Gripping the side of a beta sheet poses a mixed chemical problem: backbone groups and polar side chains need new partners when they give up water, while the greasy side chains between them need cover. Here a nanobody faced such a site, made of strands and adjoining loops, on a DUF2531 family protein from Shewanella.

Target sequence: MGNSLLKAGLWCFAIGLGLWGSPCLAERLRAPDFVPCGRDQLTSWQGEVFNYHRSETQLAFGVRTVDGTLEHLDIAYTLEQMRLNGGLFTLPDWKRLELSPGMLKPSVQVRVWRCDNAGAISFMIDWLE

Starting nanobody: QVQLVESGGGVVQPGRSLRLSCAASGFTFSDYFMGWYRQAPGKQRELVASIFRGTNSPYYADSVKGRFTISRDNSKNTMYLQMNSLKPEDTAVYYCAKLAPRGSVDDVDVWGQGTQVTVSS

Structure prediction before any mutation:
């Protein structure tokens, strides 16, 4: 009976009544389409933001992850690396996330996707309201 | 060369206060995550607090929230740890650290040599 309550790995449902009901496990591990690499090149972490700093070109913050680890990031960034709730991010969206320029709302969380493509490291940052 | 020099440690009674200082040189102080770590006898070194550029939301370990305050003075290249309401459990060697730009909190670029804090009656 554990399958129906495995909300952590949330089940995907097969279409129809056929015998095809097993893709849900794979879907749990699939990276979002905006992430530029596959699962075995990818790590991610999500959680509360601390030590937040943003200028037009610099983004830095720490993440206290839901698993209890502490991660931090300090990068030169572009808007193409940003997502808002998994969707497109535009410059005015900073006003939705910040109380004032450079001061993030306490309710905002973040998911960071890190791609390691043969030593070429890139980040995608998904801001979660 | 990057150098971090701690000061302000000592022996105090429970409930008292100390202020630690970390004088930094050899790098652009304001550009890096800085942290205070501590190592109690027989324990692993742990992050106590960290700060980036004078942010409004520094990190604190749960064991010190509300009692310790991290701050920095960029004009003096100095980081501080104000430790109030000290407990015997706070007894440790305290280390200043310059963190690596990316990665987990365990990615420390430079450690200071440490300053002893002893809280005992």
């Amino acid at each position: 009976m554990g399958n129906s309550l495995l909300k952590a790995g949330l089940w995907c449902f097969a279409i129809g009544l056929g015998l095809w009901g097993s893709p849900c496990l794979a879907e749990r591990l699939r990276a979002p389409d905006f992430v530029p690499c596959g699962r075995d090149q990818l790590t991610s972490w999500q959680g509360e933001v601390f030590n937040y700093h943003r200028s037009e070109t610099q983004l830095a913050f720490g993440v206290r992850t839901v698993d209890g680890t502490l991660e931090h990031l300090d990068i030169a960034y572009t808007l193409e690396q940003m997502r808002l709730n998994g969707g497109l991010f535009t410059l005015p969206d900073w006003k939705r996330l910040e109380l004032s320029p450079g001061m993030l709302k306490p309710s905002v969380q973040v998911r960071v996707w890190r791609c390691d493509n043969a030593g070429a490291i890139s980040f995608m940052i998904d801001w979660l309201e | 060369q990057v150098q971090l020099v701690e000061s302000g440690g000592g022996v105090v009674q429970p409930g008292r206060s100390l202020r630690l200082s970390c004088a930094a040189s050899g790098f652009t102080f304001s550009d890096y995550f800085m942290g205070w770590y501590r190592q109690a006898p027989g324990k692993q070194r742990e992050l106590v607090a960290s700060i980036f550029r004078g942010t409004n939301s520094p990190y604190y370990a749960d064991s010190v929230k509300g009692r310790f305050t991290i701050s920095r003075d960029n004009s003096k290249n100095t980081m501080y740890l104000q430790m109030n309401s000290l407990k015997p459990e706070d007894t440790a060697v305290y280390y200043c650290a310059k963190l690596a730009p990316r990665g987990s909190v365990d990615d420390v670029d430079v450690w200071g040599q440490g300053t002893q804090v002893t809280v005992s009656s």

All structures and outcomes here were computed from models of the interface, not measured. Numbering runs sequentially along each chain, without an antibody scheme. Each mutant was built on and compared with the baseline, the best design up to that point.

## Mutant 1: S50->T and S57->N

Both serines sat in the binder's CDR2 and hydrogen-bonded to target N51. The binder bearing S50->T and S57->N was predicted to outperform the starting design, and became the baseline.

T50 kept its bonds to N51. N57 preserved a backbone pairing with N51 and also reached the backbone of target V49. The longer amide side chain may have helped, though neither replacement was tested alone.

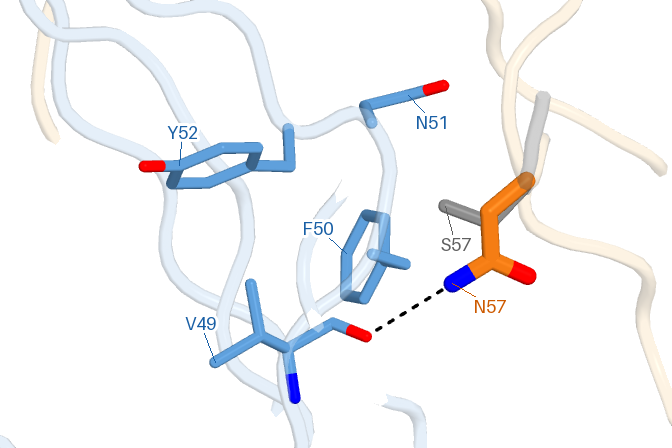
S57->N beside target V49, F50, N51 and Y52, with the old side chain in gray, the new one in orange and target residues in blue. Only one of the repeated predictions is pictured each time, with dashes for its possible hydrogen bonds; the description keeps to bonds found in a majority of the models.

## Mutant 2: V105->L

In CDR3, V105 lay against target L70 and paired with its backbone. With V105->L, the complex was expected to be far less stable, so valine stayed.

Leucine kept the pairing and touched target F50, L70 and H72, but binder P101 lost its backbone bond to target D74, and binder F33 left target L73. The larger side chain probably made its extra contacts by displacing other parts of the binder.

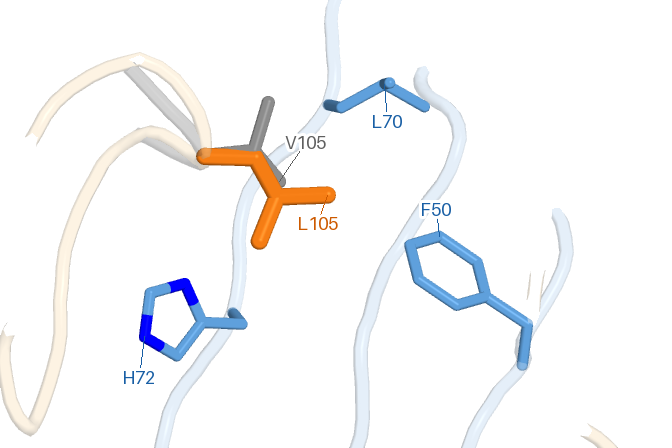
V105->L with target F50, L70 and H72.

## Mutant 3: F52->N

The ring of CDR2 residue F52 covered target N51, H53 and A60. The prediction for F52->N was a looser binder than the baseline, and it was dropped.

Asparagine hydrogen-bonded to N51 but no longer reached H53 or A60, while binder R53 gained a salt bridge to target D74. The polar gains apparently could not replace the ring's broad coverage.

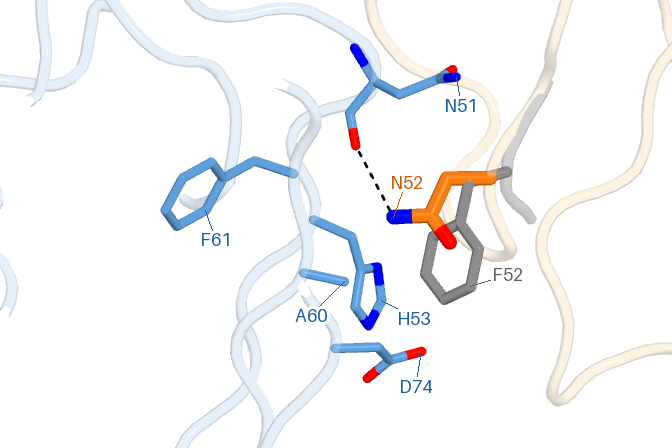
F52->N among target N51, H53, A60, F61 and D74.

## Mutant 4: P101->Q

P101, in CDR3, shared a backbone hydrogen bond with target D74. With P101->Q, the modelled association seemed to deteriorate, and proline was retained.

Glutamine rested against D74 without that bond. Proline's ring restricts the backbone, and may have held the loop in the shape needed for pairing.

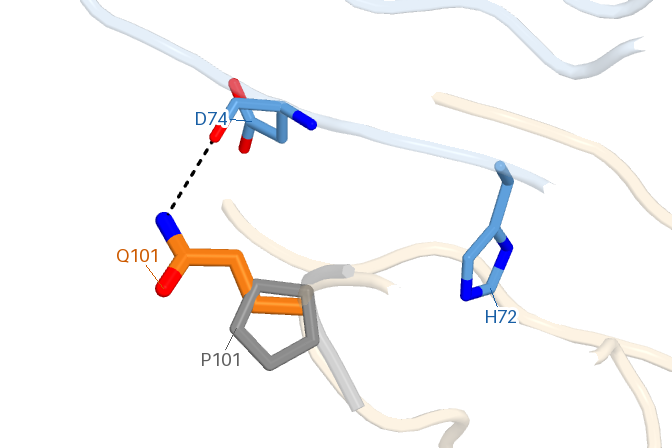
P101->Q next to target H72 and D74.

## Mutant 5: Y32->N

Y32, in CDR1, had no lasting contact with the target. The binder carrying Y32->N outperformed the baseline in the prediction and took its place.

N32 made no consistent contact either. In CDR2, however, N56 now touched target M103, and N57 added bonds to the backbone of target N51 and Y52. An indirect effect on loop position was plausible, but contacts at position 32 did not explain the gain.

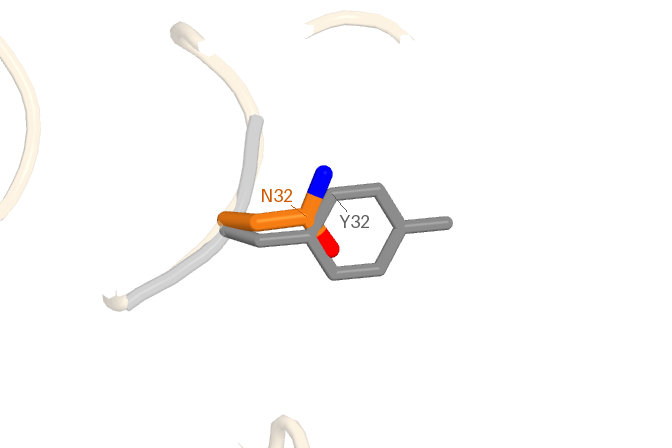
Y32->N, with no target residue near enough to be drawn.

## Mutant 6: T55->R and S104->T

T55 in CDR2 touched target N51 and bonded to the backbone of target Y52, while S104 in CDR3 made a backbone hydrogen bond to target E71. Once the binder acquired T55->R and S104->T, the computed complex was less stable. Neither was kept.

R55 found no steady partner, T104 only grazed target L70 and E71, and binder N57 lost some of its contacts. Both larger side chains may have fitted poorly, but their effects could not be separated.

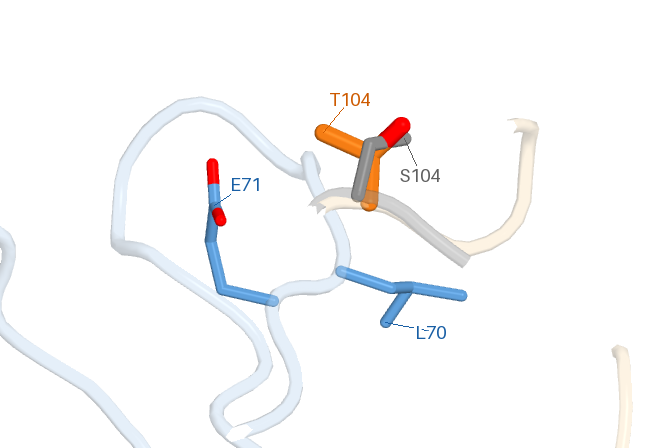
S104->T alongside target L70 and E71.

## Mutant 7: Y59->S and S104->F

Y59 in CDR2 rested on target F50 and L70, and binder S104 bonded to target E71. Together, Y59->S and S104->F gave a binder predicted to be far looser, leaving the baseline unchanged.

The mutant could not be placed reliably on the target. Serine would likely leave the hydrophobic patch uncovered, and phenylalanine might also have crowded CDR3.

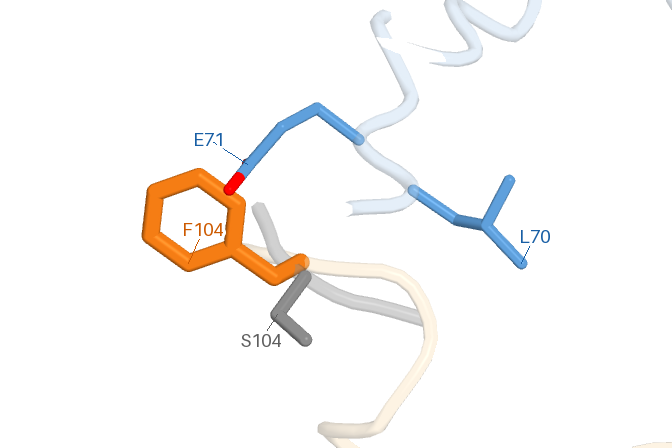
S104->F laid onto the earlier design's pose, near target L70 and E71.

## Mutant 8: R53->N and G103->Y

R53 in CDR2 leaned on target H53, and G103 in CDR3 paired with the backbone of target H72. With R53->N and G103->Y, the predicted association deteriorated sharply, and both were discarded.

N53 made a backbone bond to H53. Y103 kept its pairing and reached target L73, I121 and F123. Yet, as in mutant 2, binder P101 lost its bond to target D74 and binder F33 left L73, suggesting that added bulk had again shifted the loop. R53->N may have contributed too.

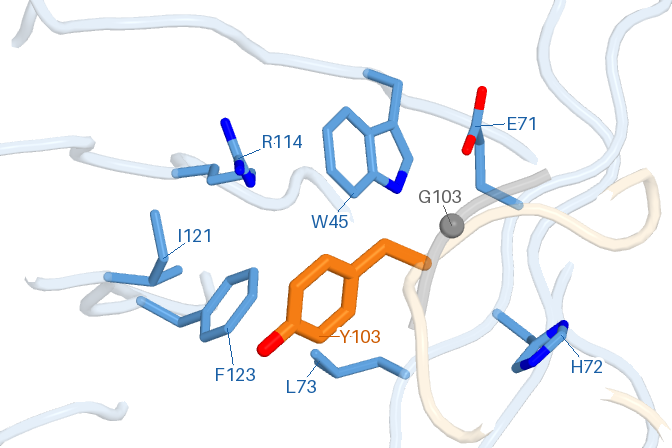
G103->Y amid target residues including H72, L73, I121 and F123.

## Mutant 9: R53->Q and N57->L

Binder R53 touched target H53, while binder N57 lay against target F50 and bonded to the backbone of V49, N51 and Y52. The binder bearing R53->Q and N57->L was predicted to underperform the baseline and was set aside.

Q53 still touched H53, but L57 retained only the backbone pairing with N51. Leucine is close to asparagine in size, but its side chain cannot hydrogen-bond, which made it the likelier cause.

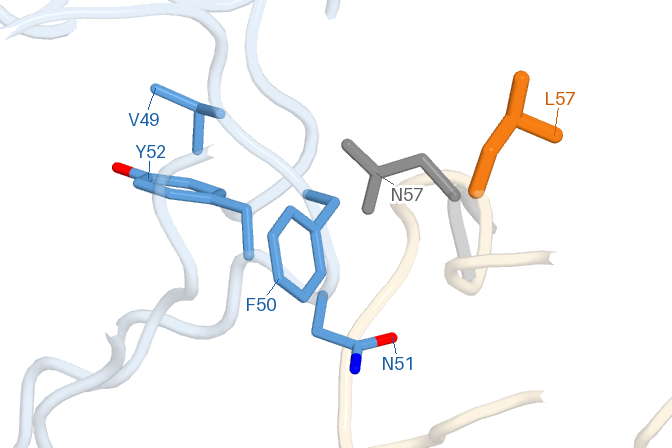
N57->L facing target V49, F50, N51 and Y52.

## Mutant 10: T50->F

Binder T50 hydrogen-bonded to target N51. With T50->F in place, the complex was expected to be much less stable, so threonine remained.

No dependable binding arrangement emerged. Serine and threonine had both offered N51 a small hydroxyl-bearing partner, whereas phenylalanine lacked that group and probably needed too much room.

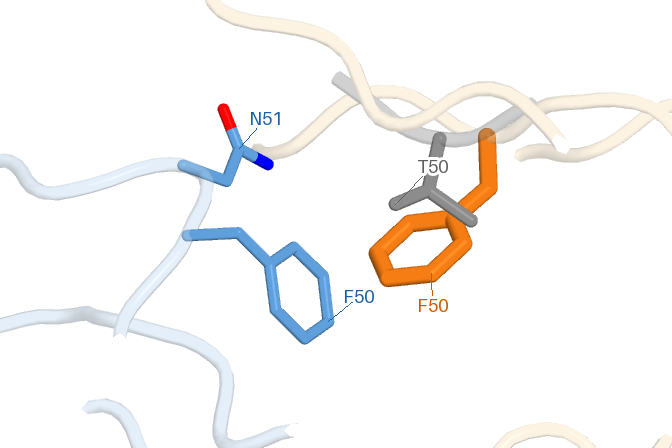
Binder T50->F beside target F50 and N51.

## Mutant 11: N57->P and V105->W

Binder N57 and V105 paired with the target backbone at N51 and L70, respectively. The calculation for N57->P with V105->W pointed to a much looser binder, and the baseline stood.

The pose was too uncertain to read contacts from. Proline has no backbone NH to donate, and tryptophan is bulkier than the leucine already tried at 105, so either could have disrupted the fit.

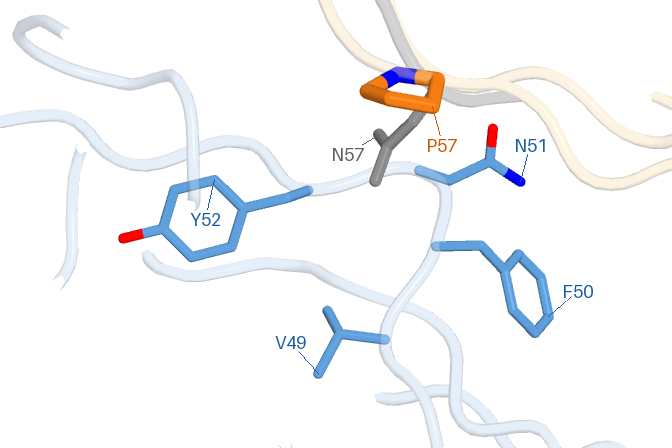
N57->P with target V49, F50, N51 and Y52.

## Mutant 12: I51->L and L99->Y

I51 in CDR2 only brushed target N51, and L99 in CDR3 sat against target H72. With I51->L and L99->Y, the modelled association seemed to weaken greatly. Neither was carried forward.

The model found no convincing placement. Tyrosine may have been too large for the space beside H72, or the change at 51 may have unsettled CDR2 from within.

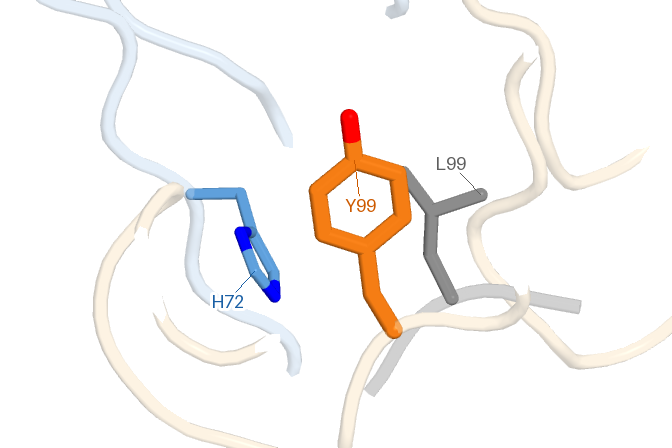
L99->Y next to target H72.

## Mutant 13: N57->S and P101->F

Binder N57 bonded to the target backbone at V49, N51 and Y52, and binder P101 did so at D74. The binder with N57->S and P101->F fell far short of the baseline in the prediction and was dropped.

S57 kept only its pairing with N51, and F101 touched D74 without the backbone bond, as glutamine had. Losing hydrogen bonds in both loops probably compounded the cost.

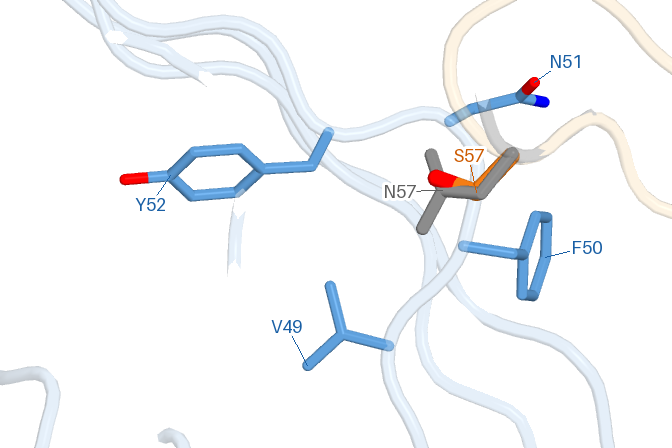
N57->S near target V49, F50, N51 and Y52.

## Mutant 14: L99->I and A100->L

These CDR3 neighbours both met target H72, L99 through packing and A100 through a backbone hydrogen bond. After L99->I and A100->L, the complex was predicted to be more stable, and this mutant became the baseline.

I99 still lay against H72, while L100 only skimmed it. These contacts did not account for the improvement. One or both replacements might have supported the loop's own shape.

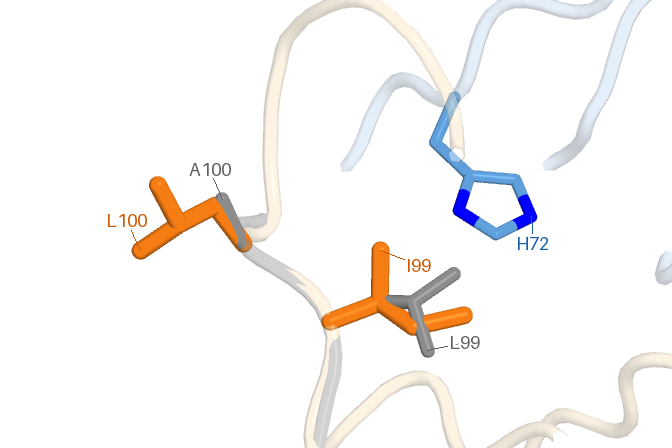
L99->I and A100->L beside target H72.

## Mutant 15: N57->D and Y59->T

Binder N57 still held the target backbone around N51, and binder Y59 covered target F50 and L70. The prediction for N57->D with Y59->T was a far looser binder, so neither was adopted.

No trustworthy pose was available. Aspartate's charged side chain cannot donate hydrogen bonds to backbone carbonyls, and threonine, like serine earlier, was probably too small to replace the ring.

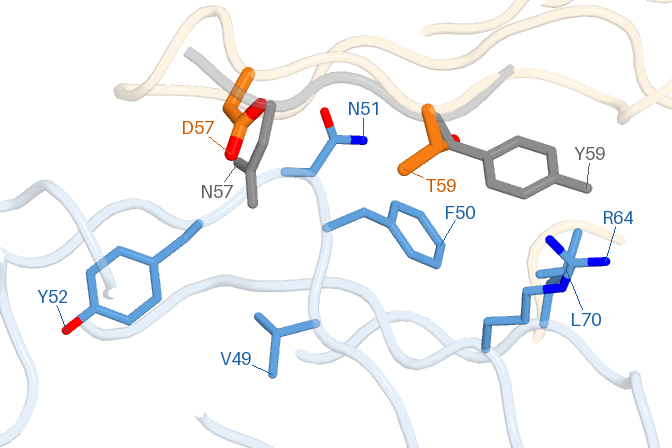
N57->D and Y59->T laid onto the earlier design's pose, with target V49, F50, N51, Y52, R64 and L70.

## What the target wanted

Mutant 14 was the best design overall, with predicted binding far better than that of the start. It carried Y32->N, S50->T, S57->N, L99->I and A100->L.

Final nanobody: QVQLVESGGGVVQPGRSLRLSCAASGFTFSDNFMGWYRQAPGKQRELVATIFRGTNNPYYADSVKGRFTISRDNSKNTMYLQMNSLKPEDTAVYYCAKILPRGSVDDVDVWGQGTQVTVSS

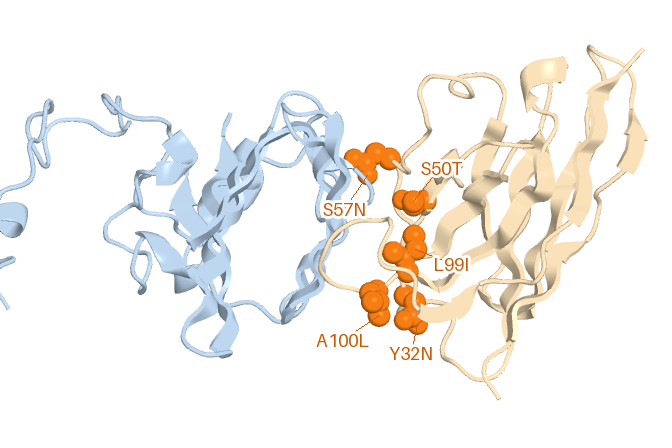
The whole final complex, with the target in pale blue, the binder in pale orange and the side chains that differ from the start as orange spheres.

The predictions favored a binder that hydrogen-bonded to two stretches of target backbone. Around target N51, CDR2 did best with a small hydroxyl side chain at 50, threonine at 55 and a neutral amide at 57. Along the other stretch, CDR3 used compact P101, G103 and V105 to pair with target D74, H72 and L70, with little S104 beside target E71.

Hydrophobic cover completed the favored interface: binder F52 over target H53 and A60, binder Y59 over target F50 and L70, and binder F33 and I99 against target H72.

The models argued against shrinking the rings at binder positions 52 and 59, giving up the amide at 57, or adding bulk at 50, 101 and 103 to 105, although several of those lessons rested on paired replacements. Extra side-chain contact was a poor predicted trade when it came with the loss of backbone pairing.